A binder for this site on an N-acetyltransferase family protein from Alphaproteobacteria had to reconcile several kinds of chemistry. The surface combined a strand, whose backbone could form hydrogen bonds, with helices bearing nonpolar side chains, small hydroxyl groups and a positively charged arginine.

Target sequence: MTFQIRDATPSDAAAILPIFNQAVLETTAVWSDQPSDLASREEWIHTRVSKNLPVLVCEAEGAILGYAALSDFRPLDGYRSTKENSVFVDITQHRRGIGRALMTVLLQRARQIEAHAVVAAIDSTNAASISLHGSFGFAEVGRLPQVGQKFGSWLDLIYMQKLL

Starting nanobody (VHH) sequence: QVQLAETGGGLVQPGGARTLSCAASESILSINFMGWYRQAPGKPRELVAEINSDGGKDYGDSLKGRFTISRDNAANTVNLQMNNLAPEDTALYYCNAARLRNNIFDDYWGQGTQVTVSS

This is the structural model for those sequences.
């Protein structure tokens, strides 16, 4: 199968929205109970693109199968060289190499914008995400027990980090 | 473009071990991911193991510990060591390579090599 990884534009929000909302409603990948709407996803893309932060989509046969982005890790200026990554794959498309394809290009883009560190915040039970990040040289650097909650349960946060 | 040739398949007794090897027609250092997938009759193709160009590895569910992927740069091969084989490991094993060029990932597949664990 051939995957194209390209920059997102706000017009991709319609394809990204169901992937994001599935994560919100059915998983612990997003620690919010409120699904997003089209306008919010358009603005989310616009805000990152306006800051020269990558938002990438994985496309095959005219369909968007997943997306990834970098965000600022924290707002204070001293953190400017540290980015946080996120990768989302349509749940029906898992185990087709979409996550690794997005991560490969996202890390190339992190180097191009001269990020020094990339951090991932991952639910401690998400073995697939932990394994994926580990395969790209991220290491667990912190664990915050019971800092989130969803579906009636406390959630532990793992921070994984790669120095570029 | 990338041609892959698998070797090492065959019949093996339960509890046995086997090493599969995949030779590539281009330098494995220029390929972003190489790995092994398997397909049993009537089942979807599934990841067994993969190794990226930086040496990072990933394994299919419940296969880590029994199966080990490695890269031999001198031989230009990617190898799969399979231990403690059971009848459920019977499958056609495919070598896979995935390469990024101009932001396009293309997959390349070998013809596959059969591993049969006697019941």
């Amino acid at each position: 199968m051939t995957f194209q990884i390209r920059d997102a534009t706000p017009s991709d929000a319609a394809a990204i929205l169901p992937i994001f909302n599935q994560a919100v409603l059915e998983t612990t990948a997003v620690w919010s109970d409120q699904p997003s709407d089209l306008a919010s996803r358009e603005e989310w893309i616009h805000t990152r693109v306006s800051k020269n932060l990558p938002v990438l989509v994985c496309e095959a046969e005219g369909a968007i199968l997943g997306y990834a982005a970098l965000s600022d890790f924290r707002p204070l200026d001293g953190y400017r060289s540290t980015k946080e990554n996120s990768v989302f794959v349509d749940i029906t498309q898992h185990r087709r190499g979409i996550g690794r394809a997005l991560m490969t290009v996202l890390l190339q883009r992190a180097r191009q914008i001269e990020a020094h560190a990339v951090v991932a915040a991952i639910d401690s039970t998400n073995a697939a995400s932990i394994s994926l990040h580990g395969s790209f040289g991220f290491a667990e650097v912190g664990r915050l027990p019971q800092v989130g909650q969803k579906f009636g349960s406390w959630l532990d946060l793992i921070y994984m980090q790669k120095l570029l | 473009q990338v041609q892959l040739a698998e070797t090492g398949g065959g019949l093996v007794q339960p509890g046995g071990a086997r090493t599969l090897s995949c030779a590539a027609s281009e330098s494995i250092l220029s390929i972003n991911f190489m790995g092994w997938y398997r397909q049993a009759p009537g089942k979807p193709r599934e990841l067994v193991a993969e190794i990226n160009s930086d040496g990072g590895k990933d394994y299919g569910d419940s296969l880590k510990g029994r199966f080990t992927i490695s890269r031999d740069n001198a031989a230009n091969t990617v190898n799969l060591q399979m231990n403690n084989l059971a009848p459920e490991d019977t499958a056609l094993y495919y070598c896979n390579a995935a390469r990024l060029r101009n932001n396009i990932f293309d997959d390349y597949w070998g013809q596959g090599t059969q591993v049969t664990v006697s019941s």

All structures and outcomes described here were predicted by computation, and none was measured. Numbering runs sequentially along each chain rather than by an antibody scheme. Each variant was made from, and compared with, the best design so far, called the baseline.

The first replacement, L29S, shortened a leucine in the binder's CDR1 that had no stable contact with the target. Predicted binding was essentially unchanged, and the baseline stood. Serine made no lasting contact either, consistent with a position outside the interface.

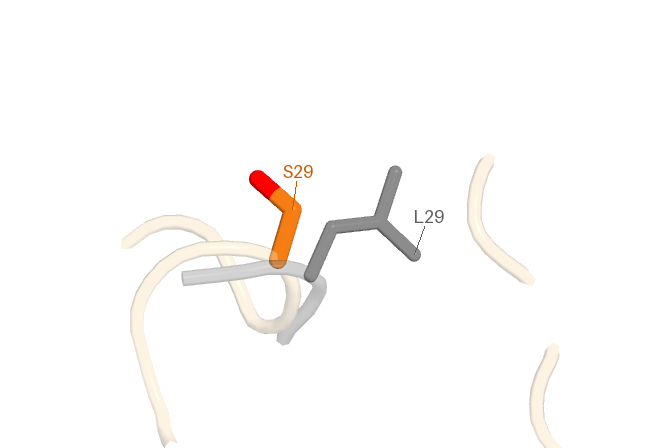
L29S, with no target residue near enough to draw; close-ups show the old side chain in gray, the new in orange and target residues in blue. The close-ups each come from a single predicted structure, whose polar contacts are dashed; the text goes by what most predictions agree on, which may be fewer bonds.

F33D put a carboxylate in CDR1, where the phenyl ring had rested against target Arg100 and Phe136. Predicted binding became far weaker, so Phe33 stayed. The variant could not be placed reliably on the target. A charge complementary to arginine was apparently no substitute for a broad nonpolar face.

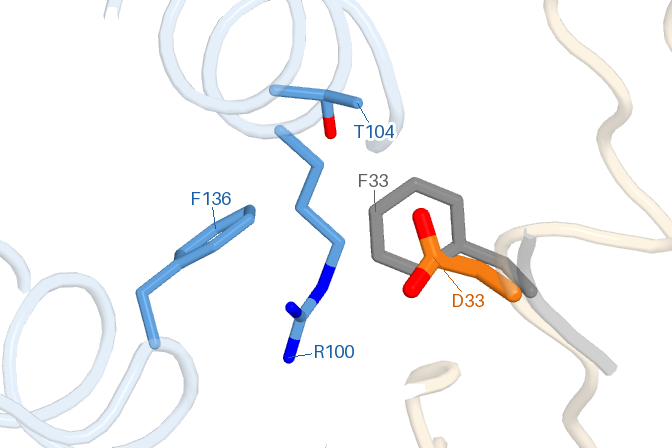
F33D beside target Arg100, Thr104 and Phe136.

In CDR2, D58I replaced an aspartate that hydrogen-bonded to target Ser131. Predicted binding was stronger, and this variant became the baseline. Isoleucine lay against target Leu132 and Ser135, suggesting that nonpolar contact with this helix was worth more than the hydrogen bond.

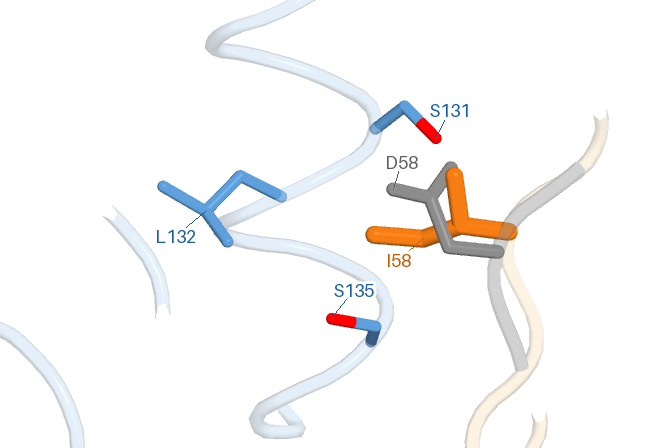
D58I beside target Ser131, Leu132 and Ser135.

N103L altered a CDR3 asparagine whose backbone paired with that of target Ile5. It left predicted binding about the same and was not adopted. Leucine preserved the backbone hydrogen bond and reached target Val105, but the added contact brought no evident benefit.

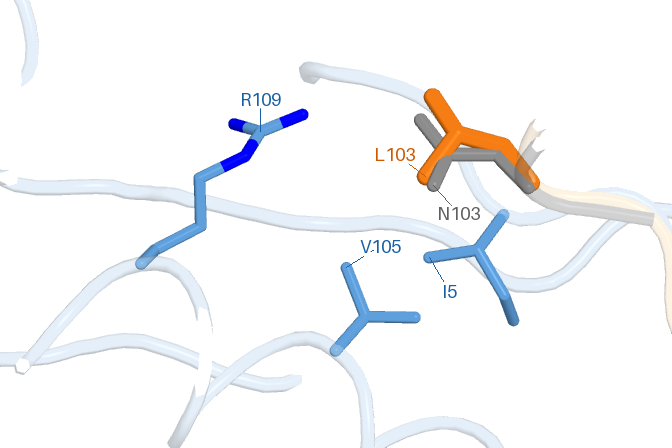
N103L near target Ile5, Val105 and Arg109.

F33Q exchanged the binder's ring against target Arg100 and Phe136 for a neutral amide. The variant was rejected with far weaker predicted binding. No dependable bound arrangement emerged. Since glutamine is uncharged, loss of the phenyl ring seemed the likely cause of both this result and that of F33D.

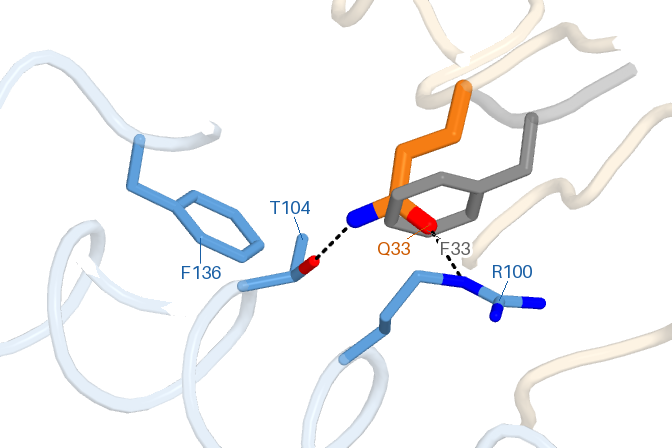
F33Q beside target Arg100, Thr104 and Phe136.

F105Y added a hydroxyl to a CDR3 phenylalanine that contacted target Phe3, Ala101 and Thr104 and paired with the backbone of Phe3. Predicted binding strengthened, and Tyr105 joined Ile58 in the baseline. Tyrosine kept the interactions with Phe3 and Ala101, touched target Gly97 instead of Thr104, and hydrogen-bonded to target Arg100. Elsewhere, binder Ile58, Leu100 and Asn103 gained contact with target Ser131, Thr104 and Ile5, respectively, while binder Asp107 lost its salt bridge to Arg100. The new hydrogen bond and closer fit probably outweighed that loss.

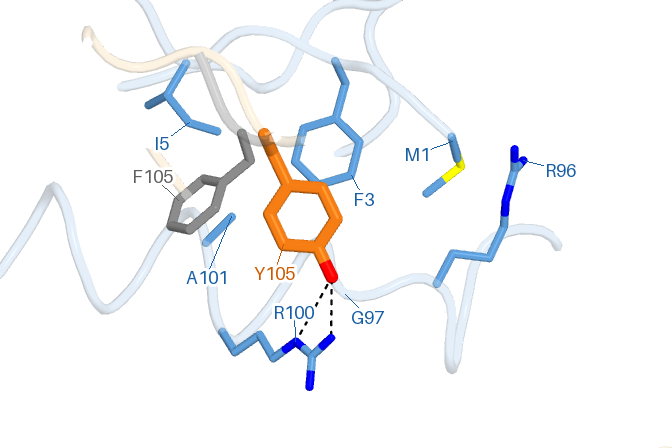
F105Y among target Phe3, Gly97, Arg100 and Ala101.

N103E/D107E placed two glutamates in CDR3. Binder Asn103 had paired with the backbone of target Ile5 and touched both Ile5 and Val105, while binder Asp107 had hydrogen-bonded to the backbone of target Met1. Together the replacements made predicted binding far weaker, and neither was kept. With no reliable model of the complex, the loss could not be traced to a contact or assigned to either replacement.

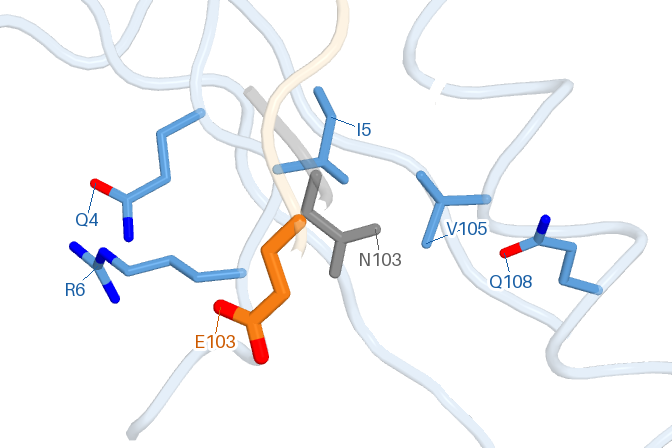
N103E, one of the paired replacements, near target Gln4, Ile5, Arg6 and Val105.

At the base of CDR3, N96Y enlarged an asparagine that only grazed target Arg100. Predicted binding was much weaker, and Asn96 was retained. Tyrosine leaned on the arginine and hydrogen-bonded to it. However, binder Asn103 lost contact with target Val105, and binder Asp107 traded its backbone pairing with target Met1 for a packing contact. The bulky ring may have shifted the loop.

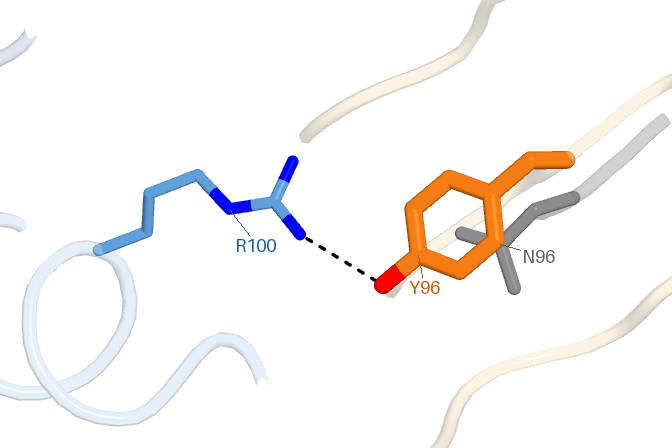
N96Y beside target Arg100.

L100I moved the branch point of a CDR3 side chain that sat against target Thr104 and Val105. The result was stronger predicted binding, and Ile100 was carried forward. It contacted target Ala101 and Thr104, while binder Asp107 gained packing with target Met1 and binder Asn103 lost touch with Val105. Because the two isomers are similarly hydrophobic, a better match of shape to the helix was the likely explanation.

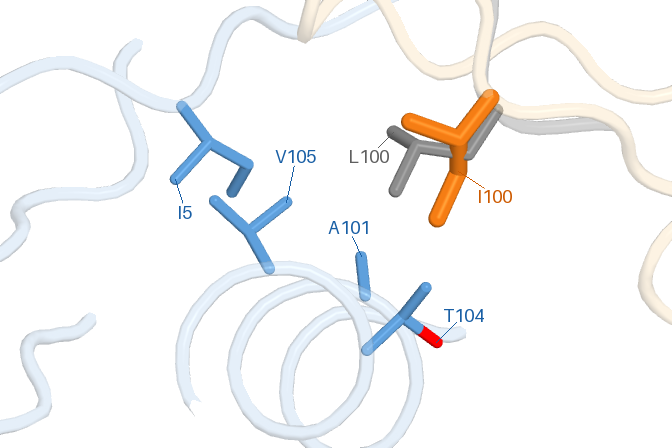
L100I among target Ile5, Ala101, Thr104 and Val105.

I104V trimmed a CDR3 residue that brushed target Thr2 and Phe3. Predicted binding hardly moved, leaving the baseline as it was. Valine made similarly faint contact with those residues and target Gln4, so this side chain probably contributed little.

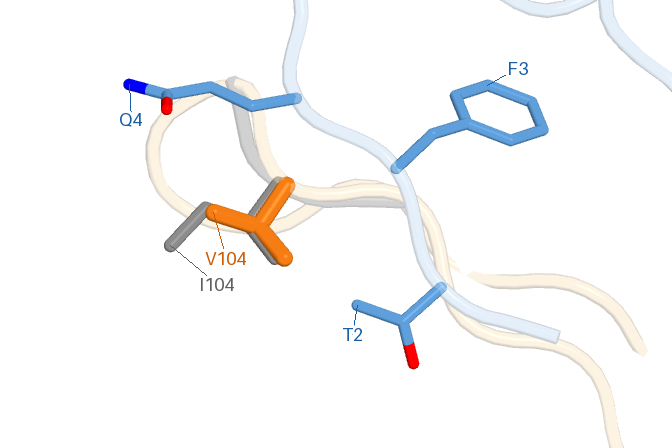
I104V alongside target Thr2, Phe3 and Gln4.

N52L replaced the CDR2 amide that hydrogen-bonded to the backbone of target Ser135. Binding was predicted to be far weaker, and the variant was discarded. Leucine touched target Ser135 and Phe136, but the hydrogen bond disappeared, as did the packing of binder Glu50 against target Arg100. Covering a polar backbone group without offering it a partner may have been costly.

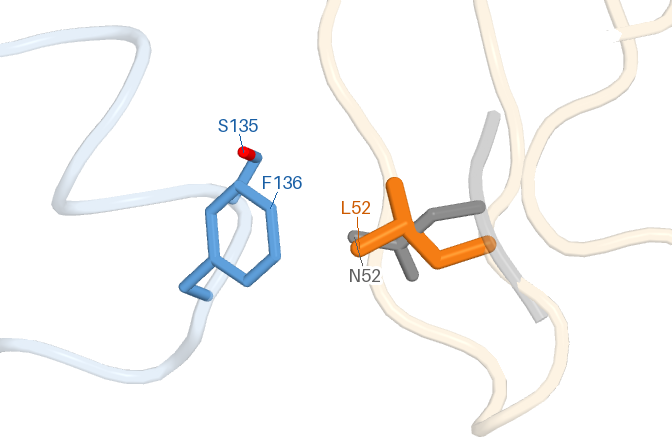
N52L beside target Ser135 and Phe136.

F33D was tried again on the updated baseline, where the ring still met target Arg100 and Phe136. Once more, predicted binding was far weaker and Phe33 stayed. Aspartate scarcely reached Arg100, and binder Tyr105 lost its hydrogen bond to that residue. The ring may therefore have helped position the arginine for other partners.

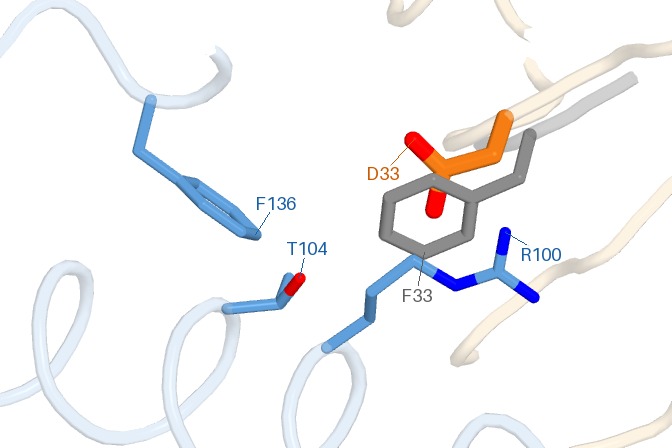
F33D on the updated baseline, near target Arg100, Thr104 and Phe136.

F33Y added a hydroxyl to the same ring against target Arg100 and Phe136. Predicted binding weakened greatly, and the replacement was dropped. Yet tyrosine kept both contacts and added hydrogen bonds to target Thr104 and the backbone of Arg100. The contacts did not explain the loss, although crowding or the cost of stripping water from the hydroxyl might have contributed.

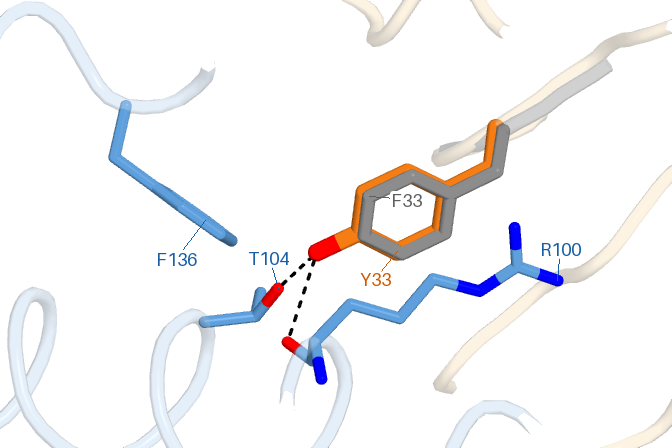
F33Y beside target Arg100, Thr104 and Phe136.

D107E lengthened the CDR3 aspartate that lay against target Met1 and hydrogen-bonded to its backbone. With predicted binding about level, Asp107 remained. Glutamate kept the backbone pairing and exchanged the other Met1 contacts for a salt bridge to target Arg100, apparently an even trade. This pointed to N103E as the likelier source of the loss in N103E/D107E, though the baseline had since changed and N103E was never tested alone.

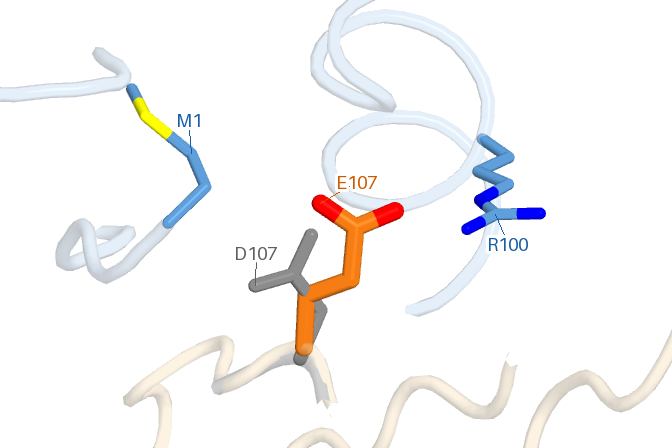
D107E near target Met1 and Arg100.

F33W substituted a larger ring system for the binder's phenyl group against target Arg100 and Phe136. Weaker predicted binding followed, and the baseline held, although the loss was smaller than with the other replacements here. Tryptophan preserved both contacts, but binder Glu50 no longer nestled against Arg100. The indole probably supplied suitable chemistry in a less suitable shape.

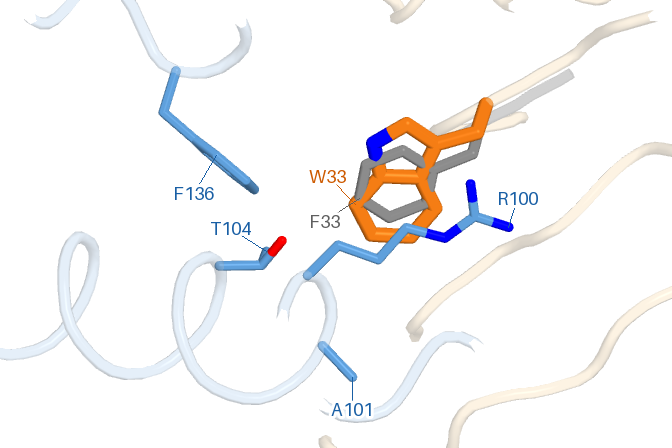
F33W among target Arg100, Ala101, Thr104 and Phe136.

N103L/D106T changed two CDR3 residues along the target strand. Binder Asn103 had touched target Ile5 and paired with its backbone, while binder Asp106 had contacted and hydrogen-bonded to target Thr2. Predicted binding was stronger, and both replacements entered the baseline. Leu103 kept the backbone pairing and met target Val105, Thr106 only skimmed target Met1 and Thr2, and binder Tyr105 regained contact with target Gly97. Added nonpolar contact, removal of a charge, or both could have helped. N103L alone had been neutral on an earlier baseline and D106T was never isolated, so neither could take the credit.

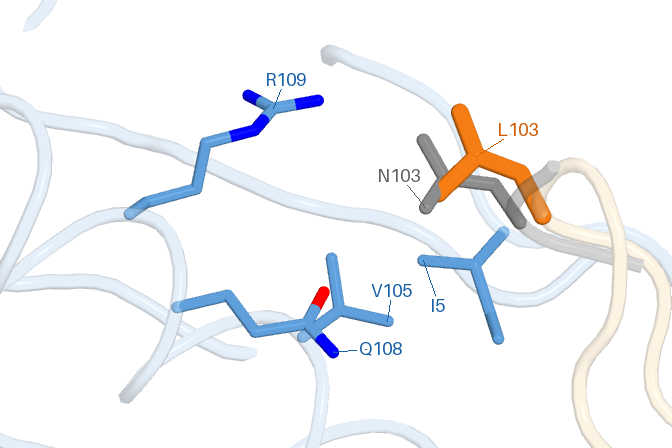
N103L, one of the paired replacements, near target Ile5, Val105, Gln108 and Arg109.

The best design overall was D58I/L100I/N103L/F105Y/D106T. Its predicted binding was far stronger than that of the starting nanobody, and its interface was modelled with confidence.

Final sequence: QVQLAETGGGLVQPGGARTLSCAASESILSINFMGWYRQAPGKPRELVAEINSDGGKIYGDSLKGRFTISRDNAANTVNLQMNNLAPEDTALYYCNAARIRNLIYTDYWGQGTQVTVSS

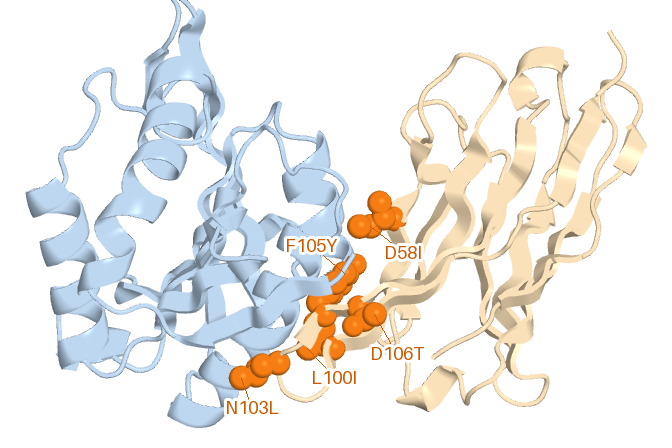
The final complex, with the target in pale blue, the binder in pale orange and side chains that differ from the start as orange spheres.

Taken together, the predictions favored a binder that surrounded target Arg100 with a plain phenyl ring at position 33, a salt bridge from Glu50 (never varied), and hydrogen bonds from Asn96 and Tyr105. Along the target helices, they favored branched nonpolar side chains, with isoleucine at binder positions 58 and 100, but a polar asparagine at 52 to meet the backbone of target Ser135. The target's N-terminal segment was held by the backbone of binder residues 103, 105 and 107, with Leu103 and Thr106 favored as a pair. Binder positions 29 and 104 were indifferent to the replacements tried, and 107 accepted either acidic residue.

The predictions argued against polar or larger substitutes for binder Phe33, leucine at 52, a bulky ring at 96, and paired glutamates at 103 and 107. Extra contacts alone did not ensure stronger predicted binding: the favored side chains appeared to improve the local fit while preserving the backbone hydrogen bonds and the packing around the target's arginine.